Scientist: The target is a zinc finger CHCC-type domain-containing protein from Alphaproteobacteria.

Target sequence: MAEIQIPHYQNTDGYTVIEIPVKKFKCIGANPPHDHPHIYLDMGKNDSIVCPYCSTLYKYNSQLEKDQTIPPNCLVGN

Starting nanobody, numbered sequentially: QVQLVESGGGLVQAGGSLRLSCAASGSSISDDAIGWYRQAPGKQRELVAAINIYGEPIYADSVKGRFTLSRDNAKNTVYLQMNSLKPEDTAVYYCNVTNSGQYWGQGTQVTVSS

Predicted complex (target, then binder):
Amino acid sequence: MAEIQIPHYQNTDGYTVIEIPVKKFKCIGANPPHDHPHIYLDMGKNDSIVCPYCSTLYKYNSQLEKDQTIPPNCLVGN
Amino acid sequence: QVQLVESGGGLVQAGGSLRLSCAASGSSISDDAIGWYRQAPGKQRELVAAINIYGEPIYADSVKGRFTLSRDNAKNTVYLQMNSLKPEDTAVYYCNVTNSGQYWGQGTQVTVSS
Repeated sequence: MAEIQIPHYQNTDGYTVIEIPVKKFKCIGANPPHDHPHIYLDMGKNDSIVCPYCSTLYKYNSQLEKDQTIPPNCLVGN
Repeated sequence: QVQLVESGGGLVQAGGSLRLSCAASGSSISDDAIGWYRQAPGKQRELVAAINIYGEPIYADSVKGRFTLSRDNAKNTVYLQMNSLKPEDTAVYYCNVTNSGQYWGQGTQVTVSS
């Protein structure tokens, strides 16, 4: 079964904050093979969430394009 | 199903200290990220400090060196020691538990007078 994946984000470079254009996503931590368990995160009604594994603070930014992050290049699979 | 109760807020002069507590009930929080957020009047709620499932803390830049987060898993409680308080630290402080989603307490007011 093919499915449209929710975006996965990585923080190999150790940024404190990553801004993303979605509220529902997965965090993998560092890129493989140093990733943590991939965790689904849902900001709900809030505009941020902290990953329980790597402590990355993800902030929602509705002005970003779908493949964009701040800092750039945190979307996995690019 | 997890219930969070914050305490320890109050009025304090600049340069003073407060210790906030967040007691959890209903579920163990030892496998969750736990943290403190704050919201000042007219501002967005912002992260202050959080501790991940490995016990590693992070802090907002504005509080580094002044605030210390600790966890007591036996009491299912997290503490925020706030030292060298400034008027800009005035806010309602909320405890947050994060796993896939987020759970919030009711908040405790911290007021720092000059």

Colleague: All structures and binding effects here come from computation rather than measurement.

Scientist: What does p.Tyr54Arg + p.Ile58Thr + p.Gln102Tyr do to the binder?

Colleague: In CDR2, Tyr54 and Ile58 rest against target Tyr53 and Ser55, respectively. In CDR3, Gln102 touches target Ile49 and hydrogen-bonds to the Met43 and Ser48 backbones. The mutant ranks far worse, with no reliable pose. Tyrosine may be unable to reproduce glutamine's bonds.

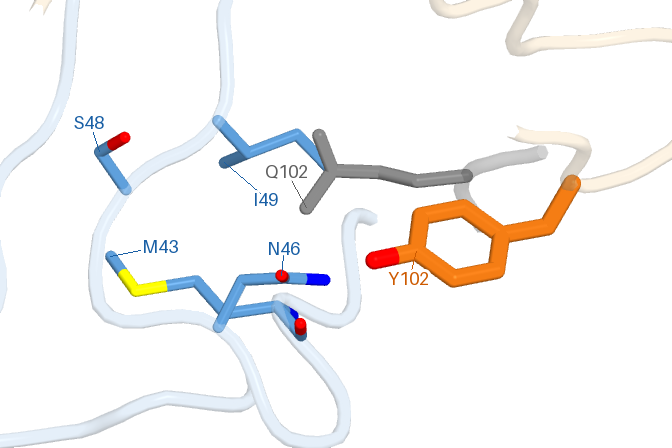
Binder p.Gln102Tyr overlaid on the earlier pose near target Met43, Ser48 and Ile49, with old side chain gray, new orange and target blue. Each close-up shows one of several predicted models, with close polar atoms joined by dashes; some don't hold up in repeat predictions, and the text doesn't count them.

Scientist: And p.Ala33Gly + p.Ser100Gly?

Colleague: CDR1's Ala33 contacts target Pro52, while CDR3's Ser100 bonds to the target backbone at Tyr40 and Asp42. The modelled interface improves, making this the working design. Gly33 only grazes Pro52, and Gly100 keeps just the Asp42 bond. Smaller residues may let the backbones fit more comfortably.

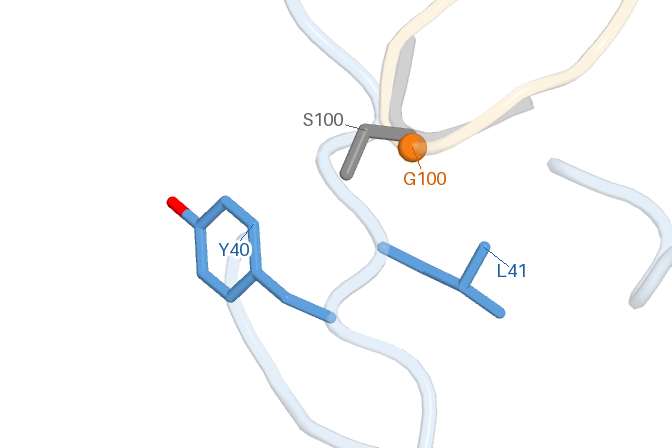
Binder p.Ser100Gly beside target Tyr40 and Leu41.

Scientist: What about p.Gly101Ser + p.Gln102Asn?

Colleague: Gly101 brushes target Asp42, and Gln102 holds its backbone bonds. Predicted affinity is essentially unchanged, so neither replacement is kept. Asn102 trades target Met43 for Asn46, which binder Trp104 also bonds to, but binder Asn52 loses its bond to target Ser55. These changes may cancel.

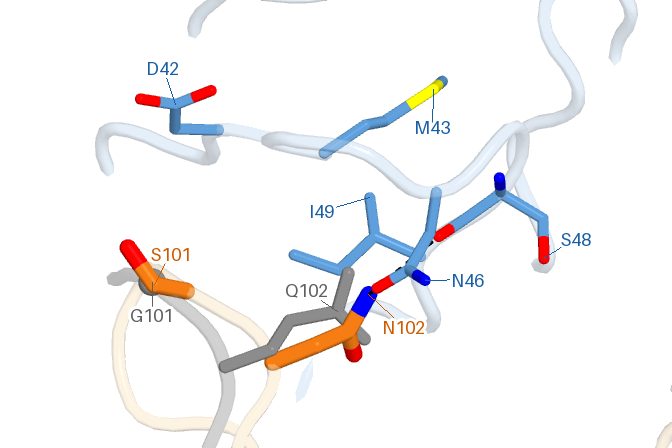
Binder p.Gly101Ser + p.Gln102Asn near target Asp42, Asn46 and Ser48.

Scientist: How does p.Ala50Ser + p.Tyr54Phe + p.Gly101Ala fare?

Colleague: CDR2's Ala50 skims target Val50, Tyr54 meets target Tyr53, and Gly101 skims Asp42. It ranks much lower and has no dependable pose. A hydroxyl beside valine could be unfavorable, but the cause is unresolved.

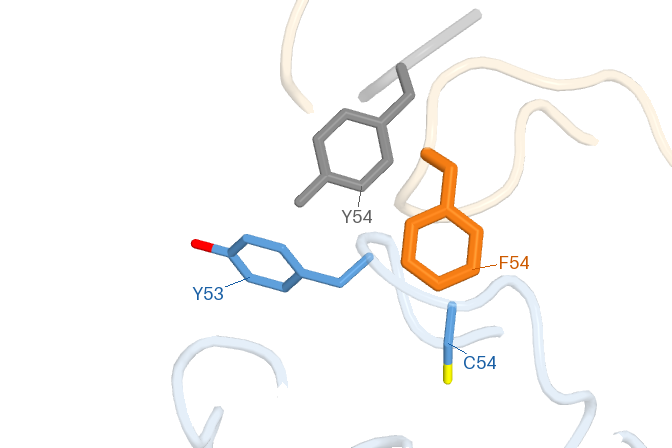
Binder p.Tyr54Phe overlaid on the earlier pose near target Tyr53 and Cys54.

Scientist: What happens with p.Ile34Ser alone?

Colleague: Ile34, in CDR1, makes no lasting contact with the target. The replacement is predicted to boost binding and joins the working design. Ser34 makes none either, so contacts don't explain the gain.

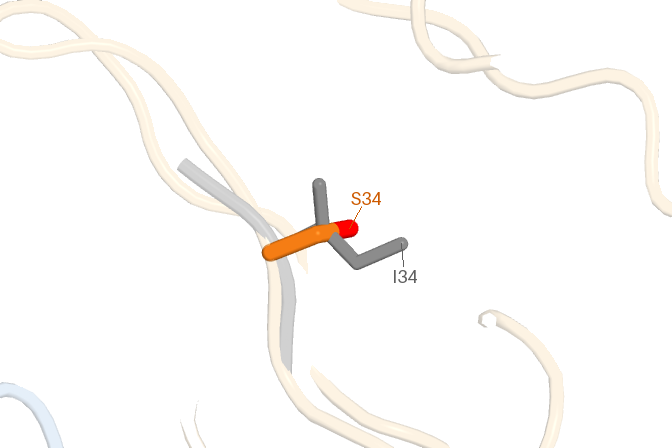
Binder p.Ile34Ser, with no target residue close enough to draw.

Scientist: And p.Asp32Phe + p.Tyr54Leu?

Colleague: CDR1's Asp32 grazes target Pro52, and Tyr54 leans on target Tyr53. The ranking hardly moves, and the working design stays. Phe32 still only grazes, while Leu54 loses steady contact, suggesting the aromatic contact is dispensable here.

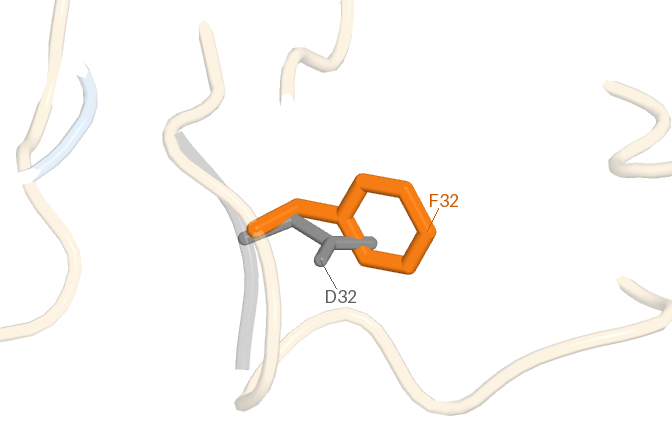
Binder p.Asp32Phe, with no target residue close enough to draw.

Scientist: What comes of p.Asn99Asp + p.Gly101Arg?

Colleague: These CDR3 residues lightly touch the target, Asn99 at Ile39 and Gly101 at Asp42 and Ile49. Predicted affinity is higher, and both are carried forward. Binder Asn52 gains contact with target Pro52, while binder Thr98 loses Ile49. Arg101 might complement Asp42's negative charge, though their contact is faint.

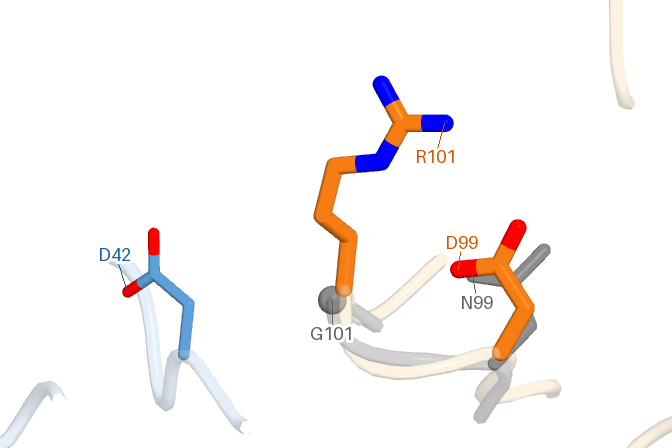
Binder p.Asn99Asp + p.Gly101Arg near target Asp42.

Scientist: How about p.Asp32Asn + p.Thr98Asn + p.Gln102Asn?

Colleague: Asp32 brushes target Pro52, CDR3's Thr98 sits against it, and Gln102 bonds to the Met43 and Ser48 backbones. The mutant ranks better and becomes the working design. Asn98 nestles against target Ile49 and Pro52 and bonds to Val50's backbone. Asn102 again swaps Met43 for Asn46, joined by binder Trp104, while binder Asn32 and Asn52 lose their Pro52 contacts. Short amides plausibly suit these exposed polar groups, though no replacement is isolated.

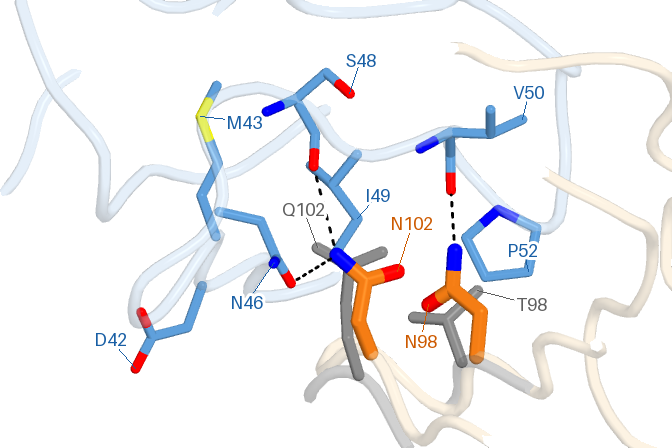
Binder p.Thr98Asn + p.Gln102Asn near target Asn46, Ser48, Ile49, Val50 and Pro52.

Scientist: What does p.Gly100Asn + p.Asn102Asp do?

Colleague: Gly100 pairs backbone to backbone with target Asp42, and Asn102 bonds to Asn46 and Ser48. The modelled interface deteriorates sharply, leaving no trustworthy pose. Asn100 may crowd the target, and aspartate lacks the amide's hydrogen-bond donor.

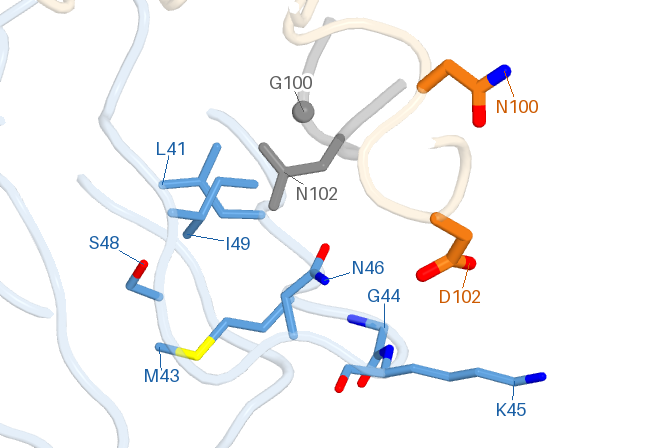
Binder p.Gly100Asn + p.Asn102Asp overlaid on the earlier pose near target Leu41, Asn46 and Ser48.

Scientist: And p.Asn52Asp + p.Asn102Ile?

Colleague: CDR2's Asn52 bonds to target Ser55 and Tyr53's backbone, and Asn102 to Asn46 and Ser48. Predicted affinity is far lower, with placement uncertain. Neither new side chain can donate a hydrogen bond, which may weaken both anchors.

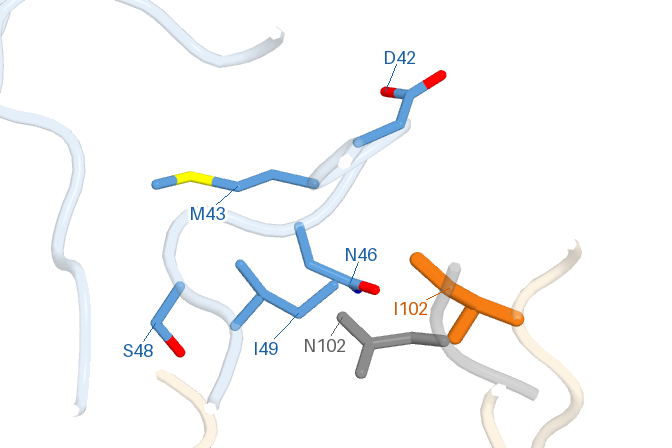
Binder p.Asn102Ile overlaid on the earlier pose near target Asn46, Ser48 and Ile49.

Scientist: What about p.Gly33Lys?

Colleague: Gly33 just reaches target Pro52. This ranks far worse, and no convincing pose emerges. A position that accommodates alanine and glycine probably lacks room for a long, charged chain.

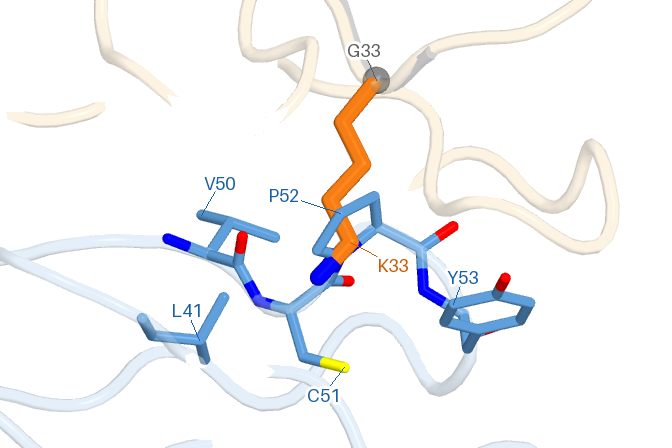
Binder p.Gly33Lys overlaid on the earlier pose near target Val50, Pro52 and Tyr53.

Scientist: How does p.Ala50Ser + p.Ile53Pro + p.Ile58Thr turn out?

Colleague: Ala50 meets target Val50, and Ile58 meets Ser55. Binder Ile53 covers target Pro52 and Tyr53, with a backbone bond to Pro52. The mutant ranks much lower and docks differently, with Pro53 against target Gly14 and Tyr15, Ser50 grazing Tyr15, and Thr58 disengaged. Proline has no backbone NH, which may break the original pairing.

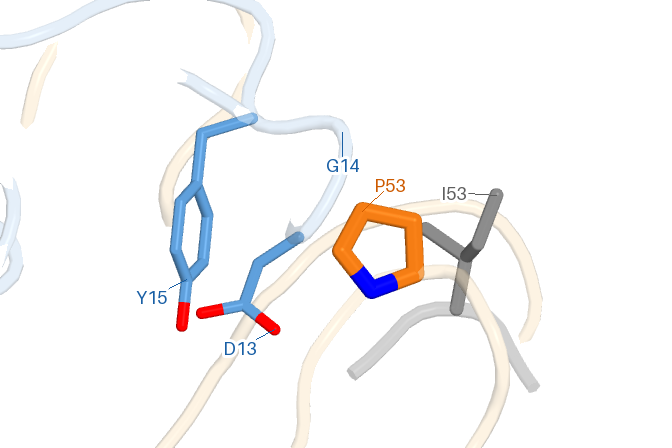
Binder p.Ile53Pro near target Asp13, Gly14 and Tyr15, with the old binder overlaid on the new pose.

Scientist: And p.Gly100Val?

Colleague: Gly100 supplies the backbone bond to target Asp42. Valine is predicted to diminish binding greatly, and the pose becomes unreliable. Its branched side chain likely obstructs that close approach.

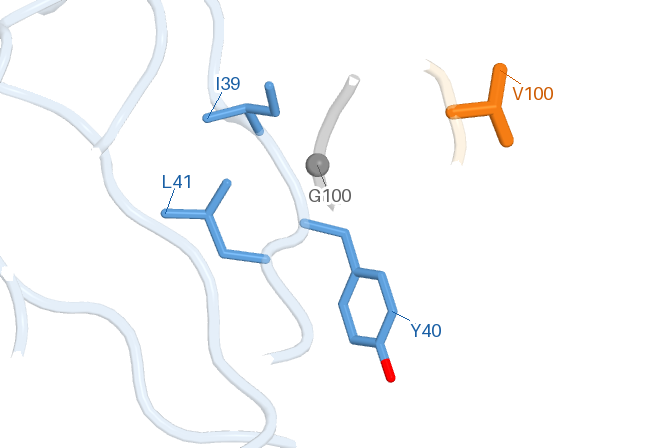
Binder p.Gly100Val overlaid on the earlier pose near target Ile39, Tyr40 and Leu41.

Scientist: What happens with p.Ala50Gly + p.Asn52Gln?

Colleague: Ala50 contacts target Val50, and Asn52 bonds to target Tyr53 and Ser55. The modelled interface deteriorates badly, without a settled pose. Glycine removes a nonpolar contact, and glutamine may overshoot asparagine's partners.

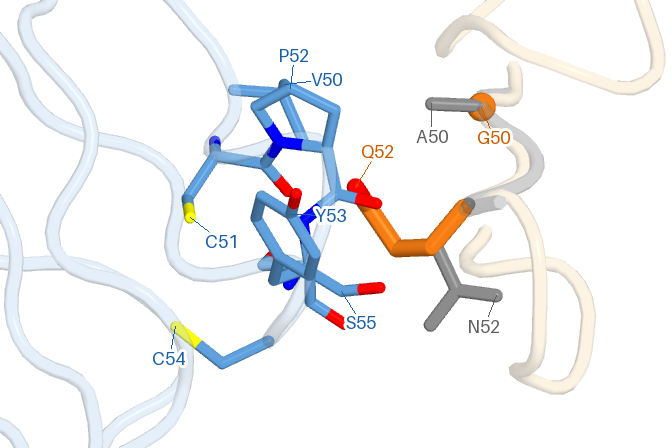
Binder p.Ala50Gly + p.Asn52Gln overlaid on the earlier pose near target Val50, Tyr53 and Ser55.

Scientist: How about p.Ile53Leu + p.Tyr54Asn + p.Asn98Arg?

Colleague: Ile53 and Tyr54 cover the target's Pro52–Tyr53 loop, while Asn98 touches Ile49, Val50 and Pro52. Predicted affinity is much lower, with no credible pose. Arginine may be too large for that nonpolar patch, though the other replacements could contribute.

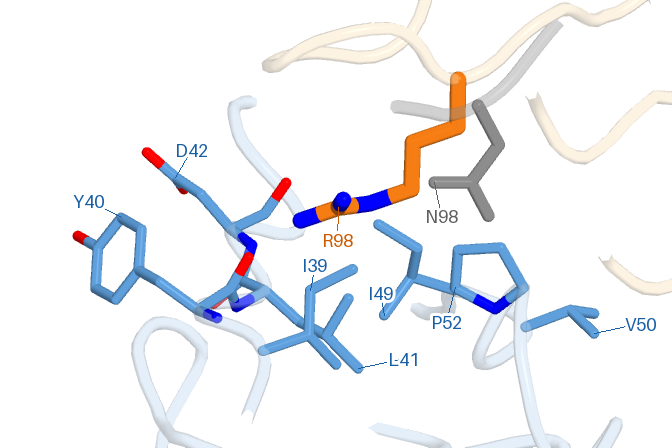
Binder p.Asn98Arg overlaid on the earlier pose near target Ile49, Val50 and Pro52.

Scientist: And p.Ala50Ile + p.Arg101Trp + p.Asn102Met?

Colleague: Ala50 lies against target Val50, Arg101 brushes Asp42 and Ile49, and Asn102 bonds to Asn46 and Ser48. It ranks far worse. Ile50 still meets Val50, Trp101 leans on Asp42, and Met102 touches Asn46 and Ile49 without hydrogen bonds. In the binder's framework, Trp104 loses its Asn46 bond and Leu47 its Val50 contact. Nonpolar bulk apparently cannot compensate.

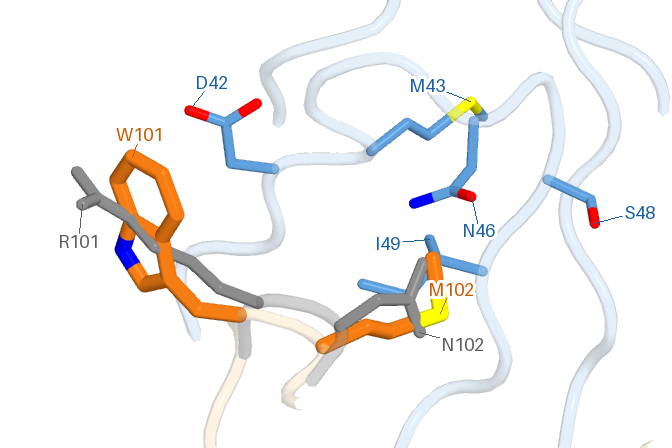
Binder p.Arg101Trp + p.Asn102Met near target Asp42, Asn46 and Ile49.

Scientist: What does p.Asp99Met + p.Gly100Arg do?

Colleague: Asp99 skims target Ile39, and Gly100 pairs with Asp42. The mutant ranks much lower, its placement unresolved. Crowding at position 100 would fit the valine result.

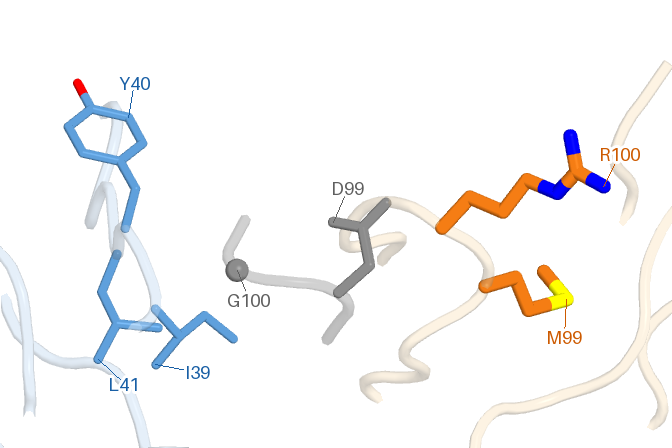
Binder p.Asp99Met + p.Gly100Arg overlaid on the earlier pose near target Ile39, Tyr40 and Leu41.

Scientist: What about p.Asn98Asp?

Colleague: Asn98 bonds to target Val50's backbone amid Ile49 and Pro52. The replacement is predicted to diminish binding steeply and yields no reliable pose. Size barely changes, so burying a charge or losing the donor is the likely cost.

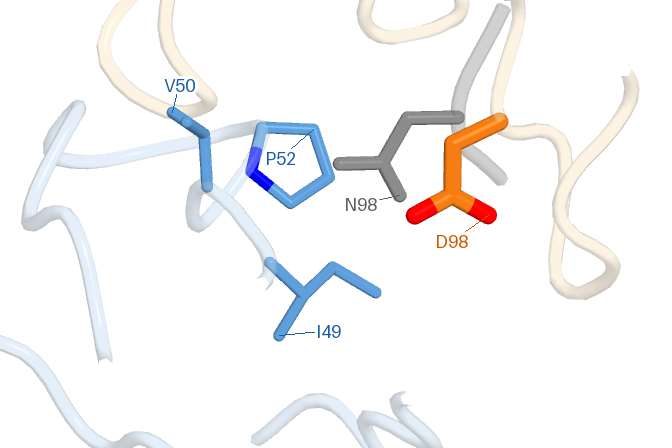
Binder p.Asn98Asp overlaid on the earlier pose near target Ile49, Val50 and Pro52.

Scientist: And p.Asp99Ser + p.Gly100Ser?

Colleague: Asp99 grazes target Ile39, and Gly100 bonds to Asp42. This ranks worse. Ser99 brushes several target residues, Ser100 adds back the Tyr40 bond, and Arg101 presses on Asp42, but Asn98 loses its packing against Ile49 and Pro52. The extra bond may come at the expense of CDR3's fit.

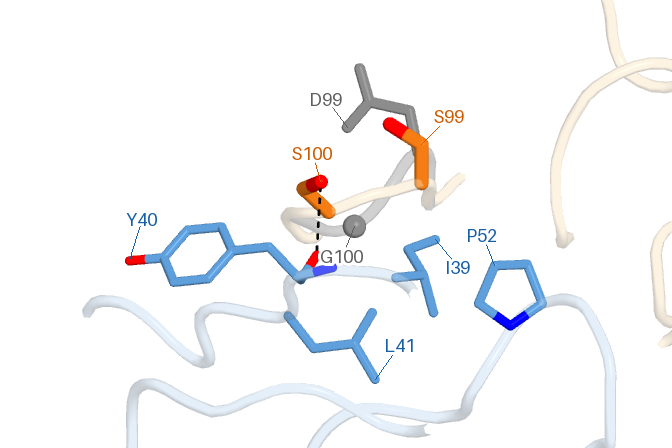
Binder p.Asp99Ser + p.Gly100Ser near target Ile39, Tyr40, Leu41 and Pro52.

Scientist: Which design is best overall?

Colleague: The working design, p.Asp32Asn + p.Ala33Gly + p.Ile34Ser + p.Thr98Asn + p.Asn99Asp + p.Ser100Gly + p.Gly101Arg + p.Gln102Asn, ranks far better than the start and has a confidently predicted interface.

Its sequence: QVQLVESGGGLVQAGGSLRLSCAASGSSISDNGSGWYRQAPGKQRELVAAINIYGEPIYADSVKGRFTLSRDNAKNTVYLQMNSLKPEDTAVYYCNVNDGRNYWGQGTQVTVSS

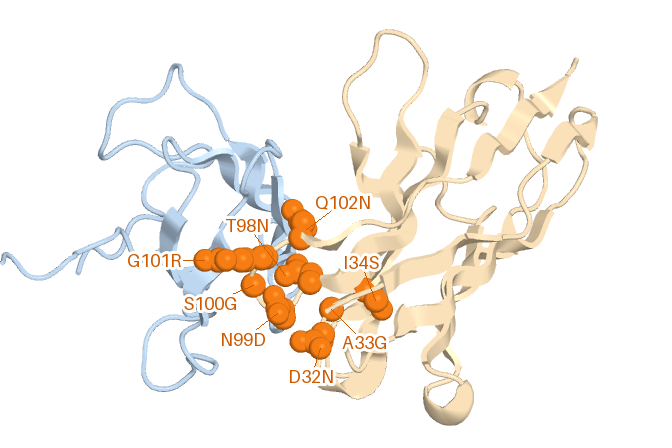
The final complex, target pale blue and binder pale orange, with side chains that differ from the start as orange spheres.

Scientist: What does this target want from a binder?

Colleague: The predictions favor short, neutral amides at binder positions 52, 98 and 102, bonding to target Ser55 and Asn46 and the Tyr53, Val50 and Ser48 backbones. Trp104 adds another bond to Asn46. Nonpolar Leu47 and Ala50 cover target Val50, Ile58 meets Ser55, and Ile53 fits the Pro52–Tyr53 loop, where Tyr54 seems less essential. Glycine suits position 33 beside Pro52 and position 100, whose backbone pairs with Asp42.

The clearest things to avoid are lysine at 33, valine at 100 and aspartate at 98, each tested alone. Combined replacements also argue, less directly, against other large residues at 100, proline at 53, and giving up the amides at 52 and 102.